User: The target is a DB domain-containing protein (domain of unknown function) from Opisthorchis felineus.

Target: MSRFIILVTAVLLNEAVSQNIFDYRACMRGCQIRDSYLCLVICSVDEKQRCATRYSQNLRAKLRCLNAAYDDCVAWPTNYADFFTMCNTVFIDGGKLR

Starting minibinder: GLNEKEKKGLLAYIKRLIKWAKENGDKELEKELKEAYKQIKAKPPDDPEVEKIGLPATFAAALAMNKALAAQ

The two are predicted to dock like this:
Amino acid sequence: MSRFIILVTAVLLNEAVSQNIFDYRACMRGCQIRDSYLCLVICSVDEKQRCATRYSQNLRAKLRCLNAAYDDCVAWPTNYADFFTMCNTVFIDGGKLR
Amino acid sequence: GLNEKEKKGLLAYIKRLIKWAKENGDKELEKELKEAYKQIKAKPPDDPEVEKIGLPATFAAALAMNKALAAQ
């Protein structure tokens, strides 16, 4: 079984053990191997939730975390034509990221 | 479509989103996510409806999270 598939599966199921160990880029790579748009969206929303939770008491660090995730999202090498729009939906729409 | 492990992972993820909605007092999102969970659970993992239900539910959670962040 591929390490990327194991890592993505472990990350998606990891809430039950209350761990905050998450690697956004590893999640995205695993989802890309599966060619799953929903999987890429889930990775991105989960990274956003991690940023907001980990830095709940530090707005500057929270924004830095969210901006880094957004930059990774919009730069991600993908064949999905609407991928930039997805990144905006996850990280920008409904609130201010920057 | 998803395989069985991926469907189980999606359902577990939706449960985490439900927990977030409860903790943030977002009853409308909680209701929407619970309905999505129920519908996805009832379908085989390779049913195209699984992703058609899962994607809008995930975006709804993302929007709610952005609104909560903007209100802080």

Expert: All structures and binding outcomes here are predicted, not measured.

User: The first trial swaps G9R and T58A in the binder. Gly9 has no steady contact, while Thr58 touches target Val41 and Val45. What happens?

Expert: The modelled interface improves, and both swaps enter the working design. The binder shifts, Arg9 forms a salt bridge with target Asp46, and Ala58 only grazes the target. Either the charge pair or the smaller side chain could be responsible.

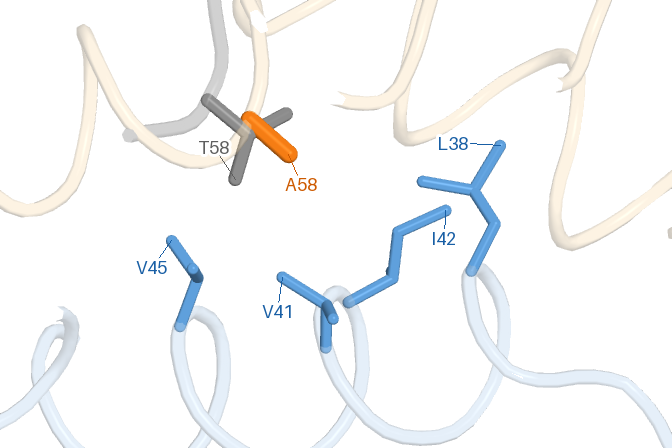
T58A beside target Leu38, Val41 and Val45, with the old side chain gray, the new orange and target residues blue. The close-ups each come from a single predicted structure, whose polar contacts are dashed; some don't hold up in repeat predictions, and the text doesn't count them.

User: What about L63I, in helix 3? Binder Leu63 touches target Ile5 and Asp93.

Expert: The modelled interaction gets stronger, so Ile63 stays. The binder moves, bringing it against target Thr89, where isoleucine's branching may fit better.

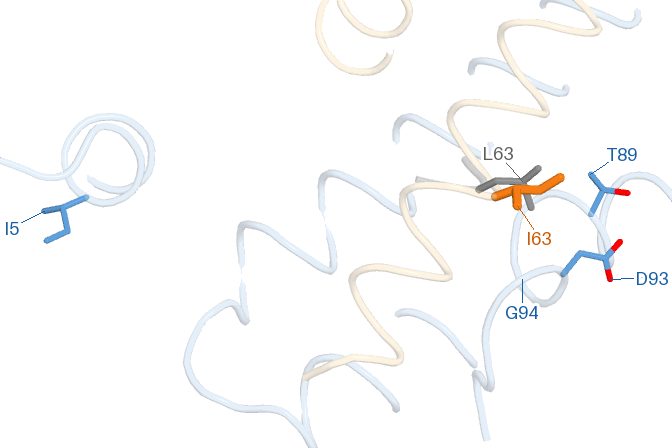
L63I with target Ile5, Thr89 and Asp93.

User: And L10Y with M65Y? Leu10 grazes target Leu38 and Ile42; Met65 lies against target Lys48 and Gln49.

Expert: This variant is far less likely to bind, by the model. No reliable pose emerges, so contacts cannot explain it, though either ring might be too bulky.

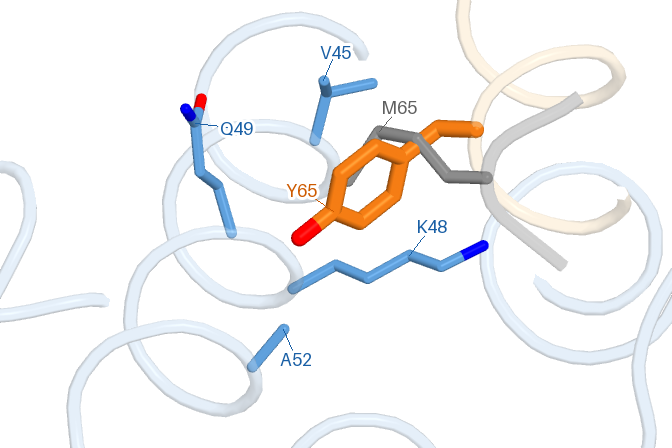
M65Y with target Val45, Lys48 and Gln49.

User: How about L55F with F59L? Leu55 touches target Tyr37, Leu38 and Val41; Phe59 covers target Val41, Met86, Thr89 and Val90.

Expert: The modelled interface deteriorates. Phe55 keeps the same partners, but Leu59 reaches only Thr89, suggesting that this largely hydrophobic patch needs the ring's breadth.

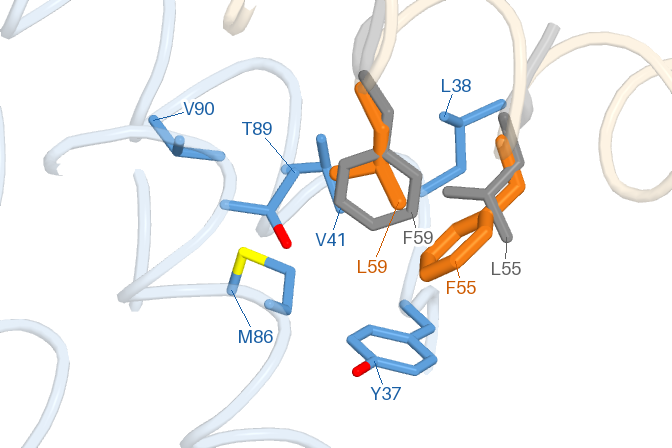
F59L and L55F with target Tyr37, Val41, Met86 and Thr89.

User: Next come K5E and Y13F, in helix 1. Lys5 has no steady contact; Tyr13 touches target Val45 and hydrogen-bonds to Asp46.

Expert: The modelled interface improves, and both join the working design. In a shifted pose, Phe13 meets target Ile42, Val45 and Asp46, while binder Arg16 replaces Arg9 as Asp46's salt-bridge partner. Glu5 has no steady partner, so hydrophobic packing by Phe13 is a plausible but unisolated cause.

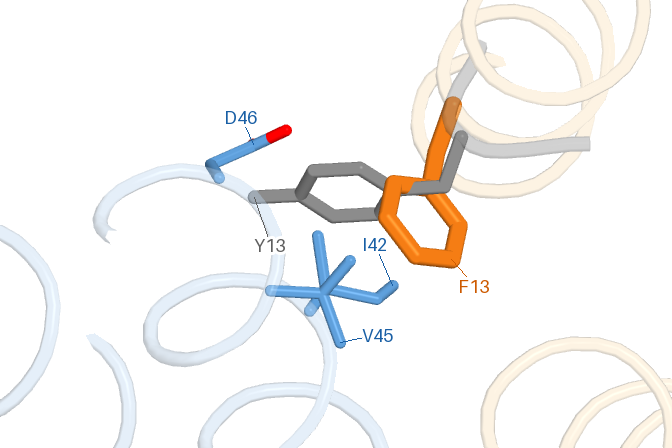
Y13F with target Ile42, Val45 and Asp46, the old binder overlaid on the new pose.

User: What do R16I and A62V do? Arg16 pairs with target Asp46, and Ala62 touches target Val90.

Expert: The modelled interaction gets much weaker. The binder shifts, with Ile16 meeting target Val11 and Val62 adding target Thr89. Losing the salt bridge or crowding position 62 could explain it.

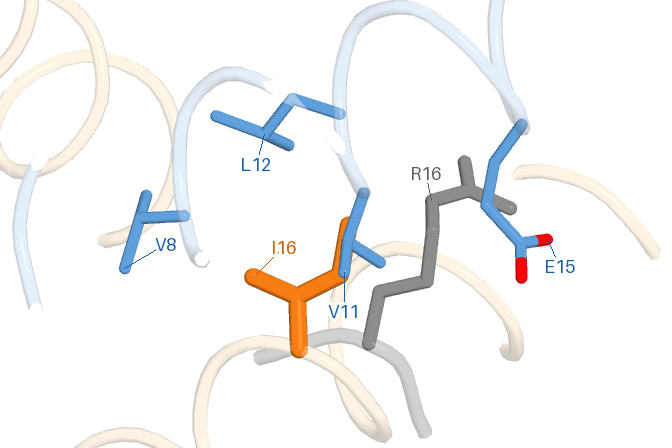
R16I with target Val8, Val11 and Leu12, the old binder overlaid on the new pose.

User: And E51M with L55A? Glu51 brushes target Leu38, one of Leu55's partners.

Expert: Binding becomes less likely, by the model. Met51 rests on Leu38, but Ala55 hardly reaches it and loses target Tyr37 and Val41, probably leaving that patch poorly covered.

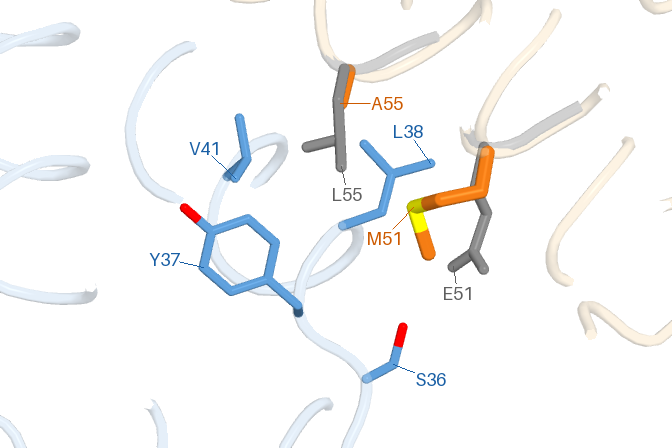
L55A and E51M with target Tyr37, Leu38 and Val41.

User: What if R16N and L55M replace the arginine at target Asp46 and the leucine on that patch?

Expert: The modelled interface deteriorates sharply. Met55 keeps leucine's partners, whereas Asn16 has no steady contact. The missing salt bridge is a likely cause, though methionine may contribute.

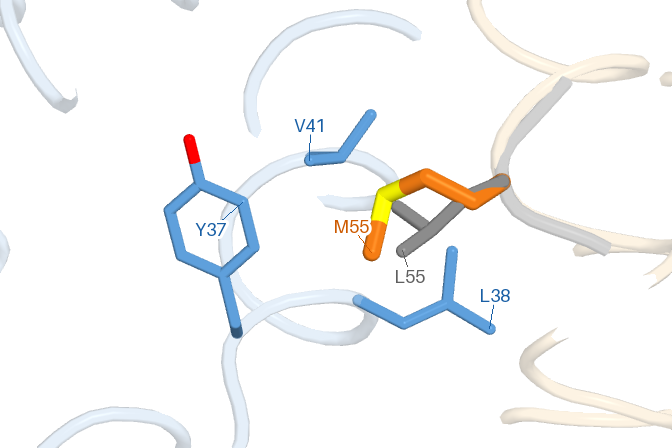
L55M with target Tyr37, Leu38 and Val41.

User: Suppose L55M comes with A62Y instead, replacing the alanine against target Val90?

Expert: By the model, binding is much less likely. There is no dependable pose to interpret. Tyrosine may crowd position 62, but neither swap is tried alone.

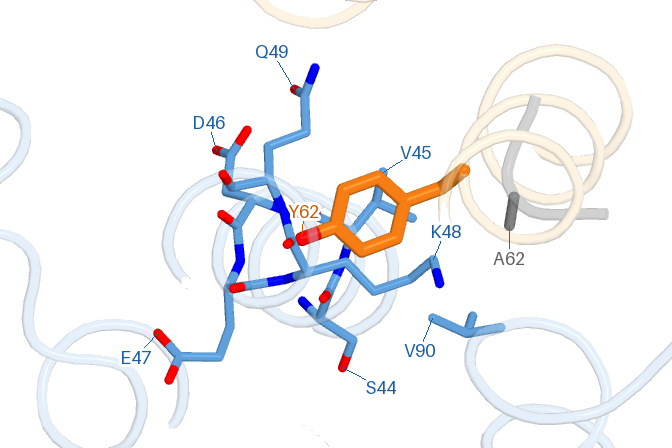
A62Y overlaid on the earlier pose, with target Val45, Lys48 and Val90.

User: How do L10M and A58M fare? Leu10 touches target Leu38; Ala58 skims target Val41 and Val45.

Expert: The modelled interaction gets weaker. Both methionines reach target Ile42, while binder Met65 loses target Val45. The added bulk may disturb neighbouring packing.

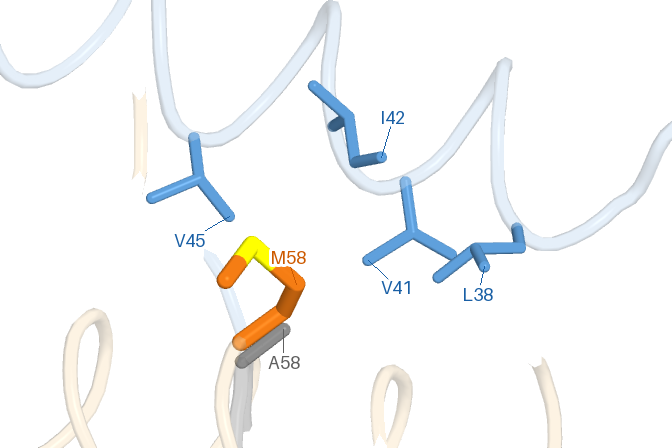
A58M with target Val41, Ile42 and Val45.

User: And F59Q with A70Y? Phe59 spans the patch around target Met86, and Ala70 touches target Gly95.

Expert: The modelled interface deteriorates. Tyr70 gains partners including target Leu63, Leu66 and Leu97, but Gln59 retains only target Thr89. The gains apparently cannot offset losing Phe59's hydrophobic packing.

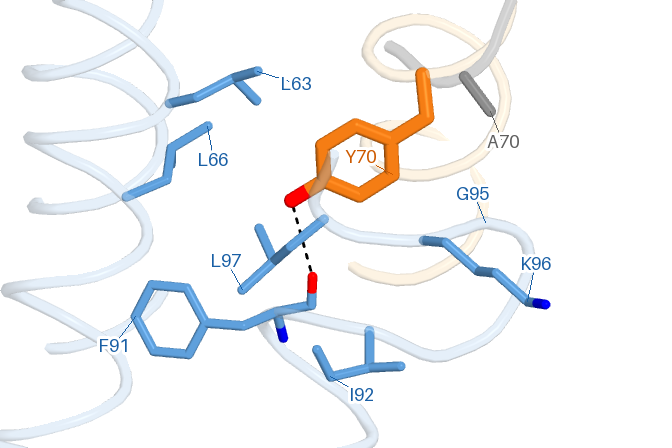
A70Y with target Leu63, Leu66, Gly95 and Leu97.

User: What about N66Y alone? Asn66 hydrogen-bonds to target Lys48 and the backbone of Thr89, Val90 and Asp93.

Expert: The design is far less likely to bind, by the model, and finds no reliable pose. A large ring probably cannot reproduce the compact amide's hydrogen bonds.

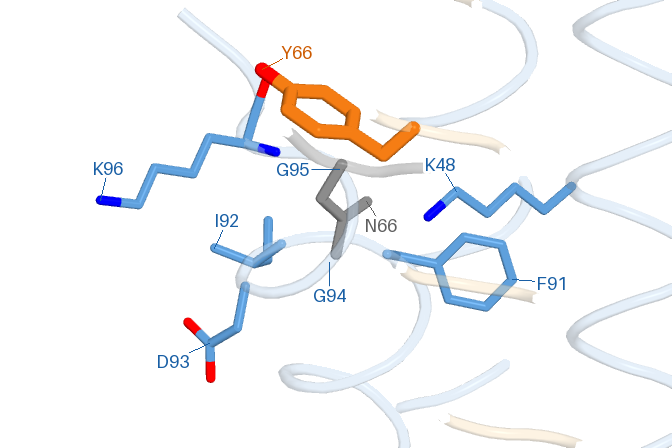
N66Y with target Lys48, Phe91 and Asp93.

User: Then F13K with I63A? Phe13 touches target Ile42, Val45 and Asp46; Ile63 touches target Thr89.

Expert: The modelled interaction gets far weaker. Lys13 forms a salt bridge with Asp46 but loses Val45, and Ala63 trades Thr89 for target Gly94. The charge pair seems a poor substitute for nonpolar packing, though either swap could dominate.

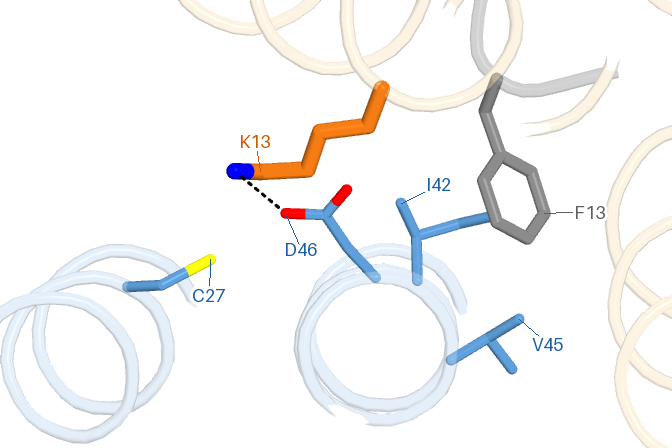
F13K with target Ile42, Val45 and Asp46.

User: How about F13Y with M65Q? Both old residues touch target Val45, and Met65 also meets target Lys48 and Gln49.

Expert: The modelled interface deteriorates. The pose shifts, and Gln65 hydrogen-bonds to Lys48 and Gln49 but leaves Val45. Tyr13 hydrogen-bonds to target Asp46 and loses target Ile42. Both sites may prefer nonpolar packing to extra hydrogen bonds.

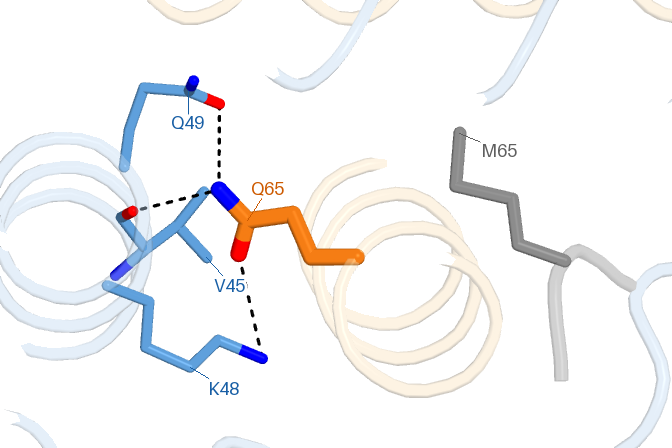
M65Q with target Val45, Lys48 and Gln49, the old binder overlaid on the new pose.

User: What does M65L alone do at that same site?

Expert: It makes the modelled interaction much weaker. The binder shifts, and Leu65 keeps target Lys48 and Gln49 but misses Val45. Methionine's unbranched, flexible reach seems to matter beyond hydrophobicity.

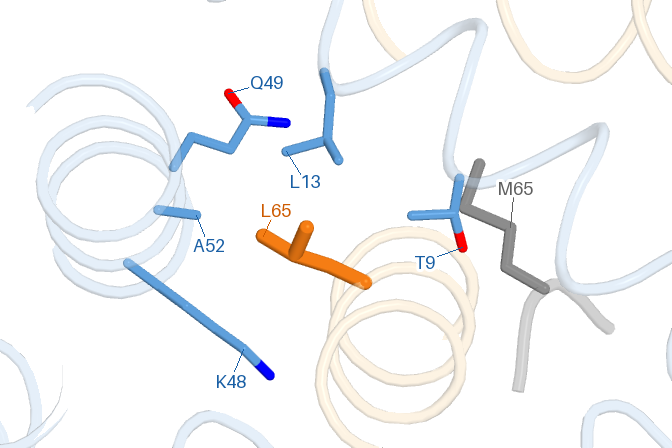
M65L with target Lys48, Gln49 and Ala52, the old binder overlaid on the new pose.

User: And N66A, replacing the amide that links target Lys48 and the nearby backbone?

Expert: The modelled interface deteriorates greatly. Ala66 merely brushes target Lys48, Asp93 and Gly94. With both smaller and larger replacements faring badly, asparagine's hydrogen bonds are probably what counts.

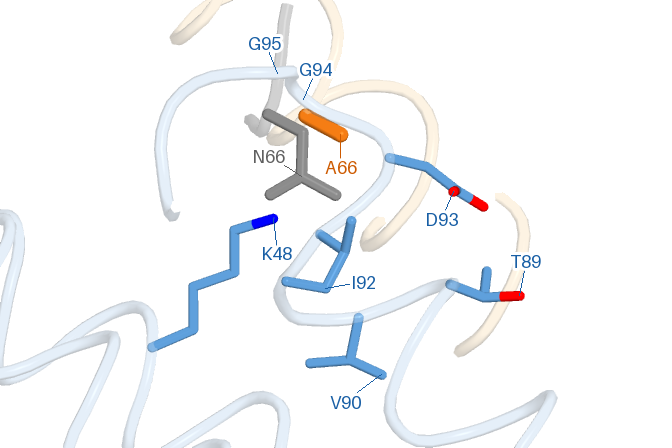
N66A with target Lys48, Thr89, Val90 and Asp93.

User: Which design comes out best overall?

Expert: The working design carrying K5E, G9R, Y13F, T58A and L63I. By the model, it is far more likely to bind than the start, and its interface is confidently predicted.

Final sequence: GLNEEEKKRLLAFIKRLIKWAKENGDKELEKELKEAYKQIKAKPPDDPEVEKIGLPAAFAAAIAMNKALAAQ

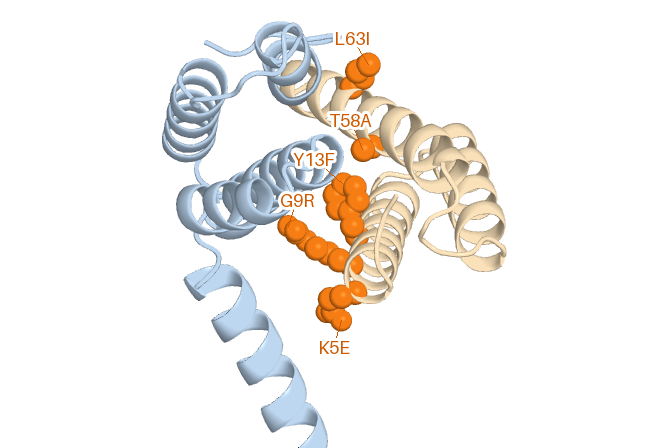
The final complex, target pale blue and binder pale orange, with changed side chains as orange spheres.

User: What does this target want from a binder?

Expert: The predictions favor hydrophobic coverage with well-placed polar anchors. Single swaps give the clearest evidence: Asn66 for hydrogen bonds to target Lys48 and backbone, flexible Met65 across target Val45, Lys48 and Gln49, and Ile63 against target Thr89.

Paired swaps suggest keeping Leu55 on target Tyr37, Leu38 and Val41, aromatic Phe59 around target Met86 and Val90, Phe13 on target Ile42 and Val45, and positively charged Arg16 beside target Asp46.

The predictions disfavor shrinking the hydrophobic anchors or making them polar, and, less certainly, enlarging binder Ala58 or Ala62. Extra contacts elsewhere do not appear to make up for a lost anchor.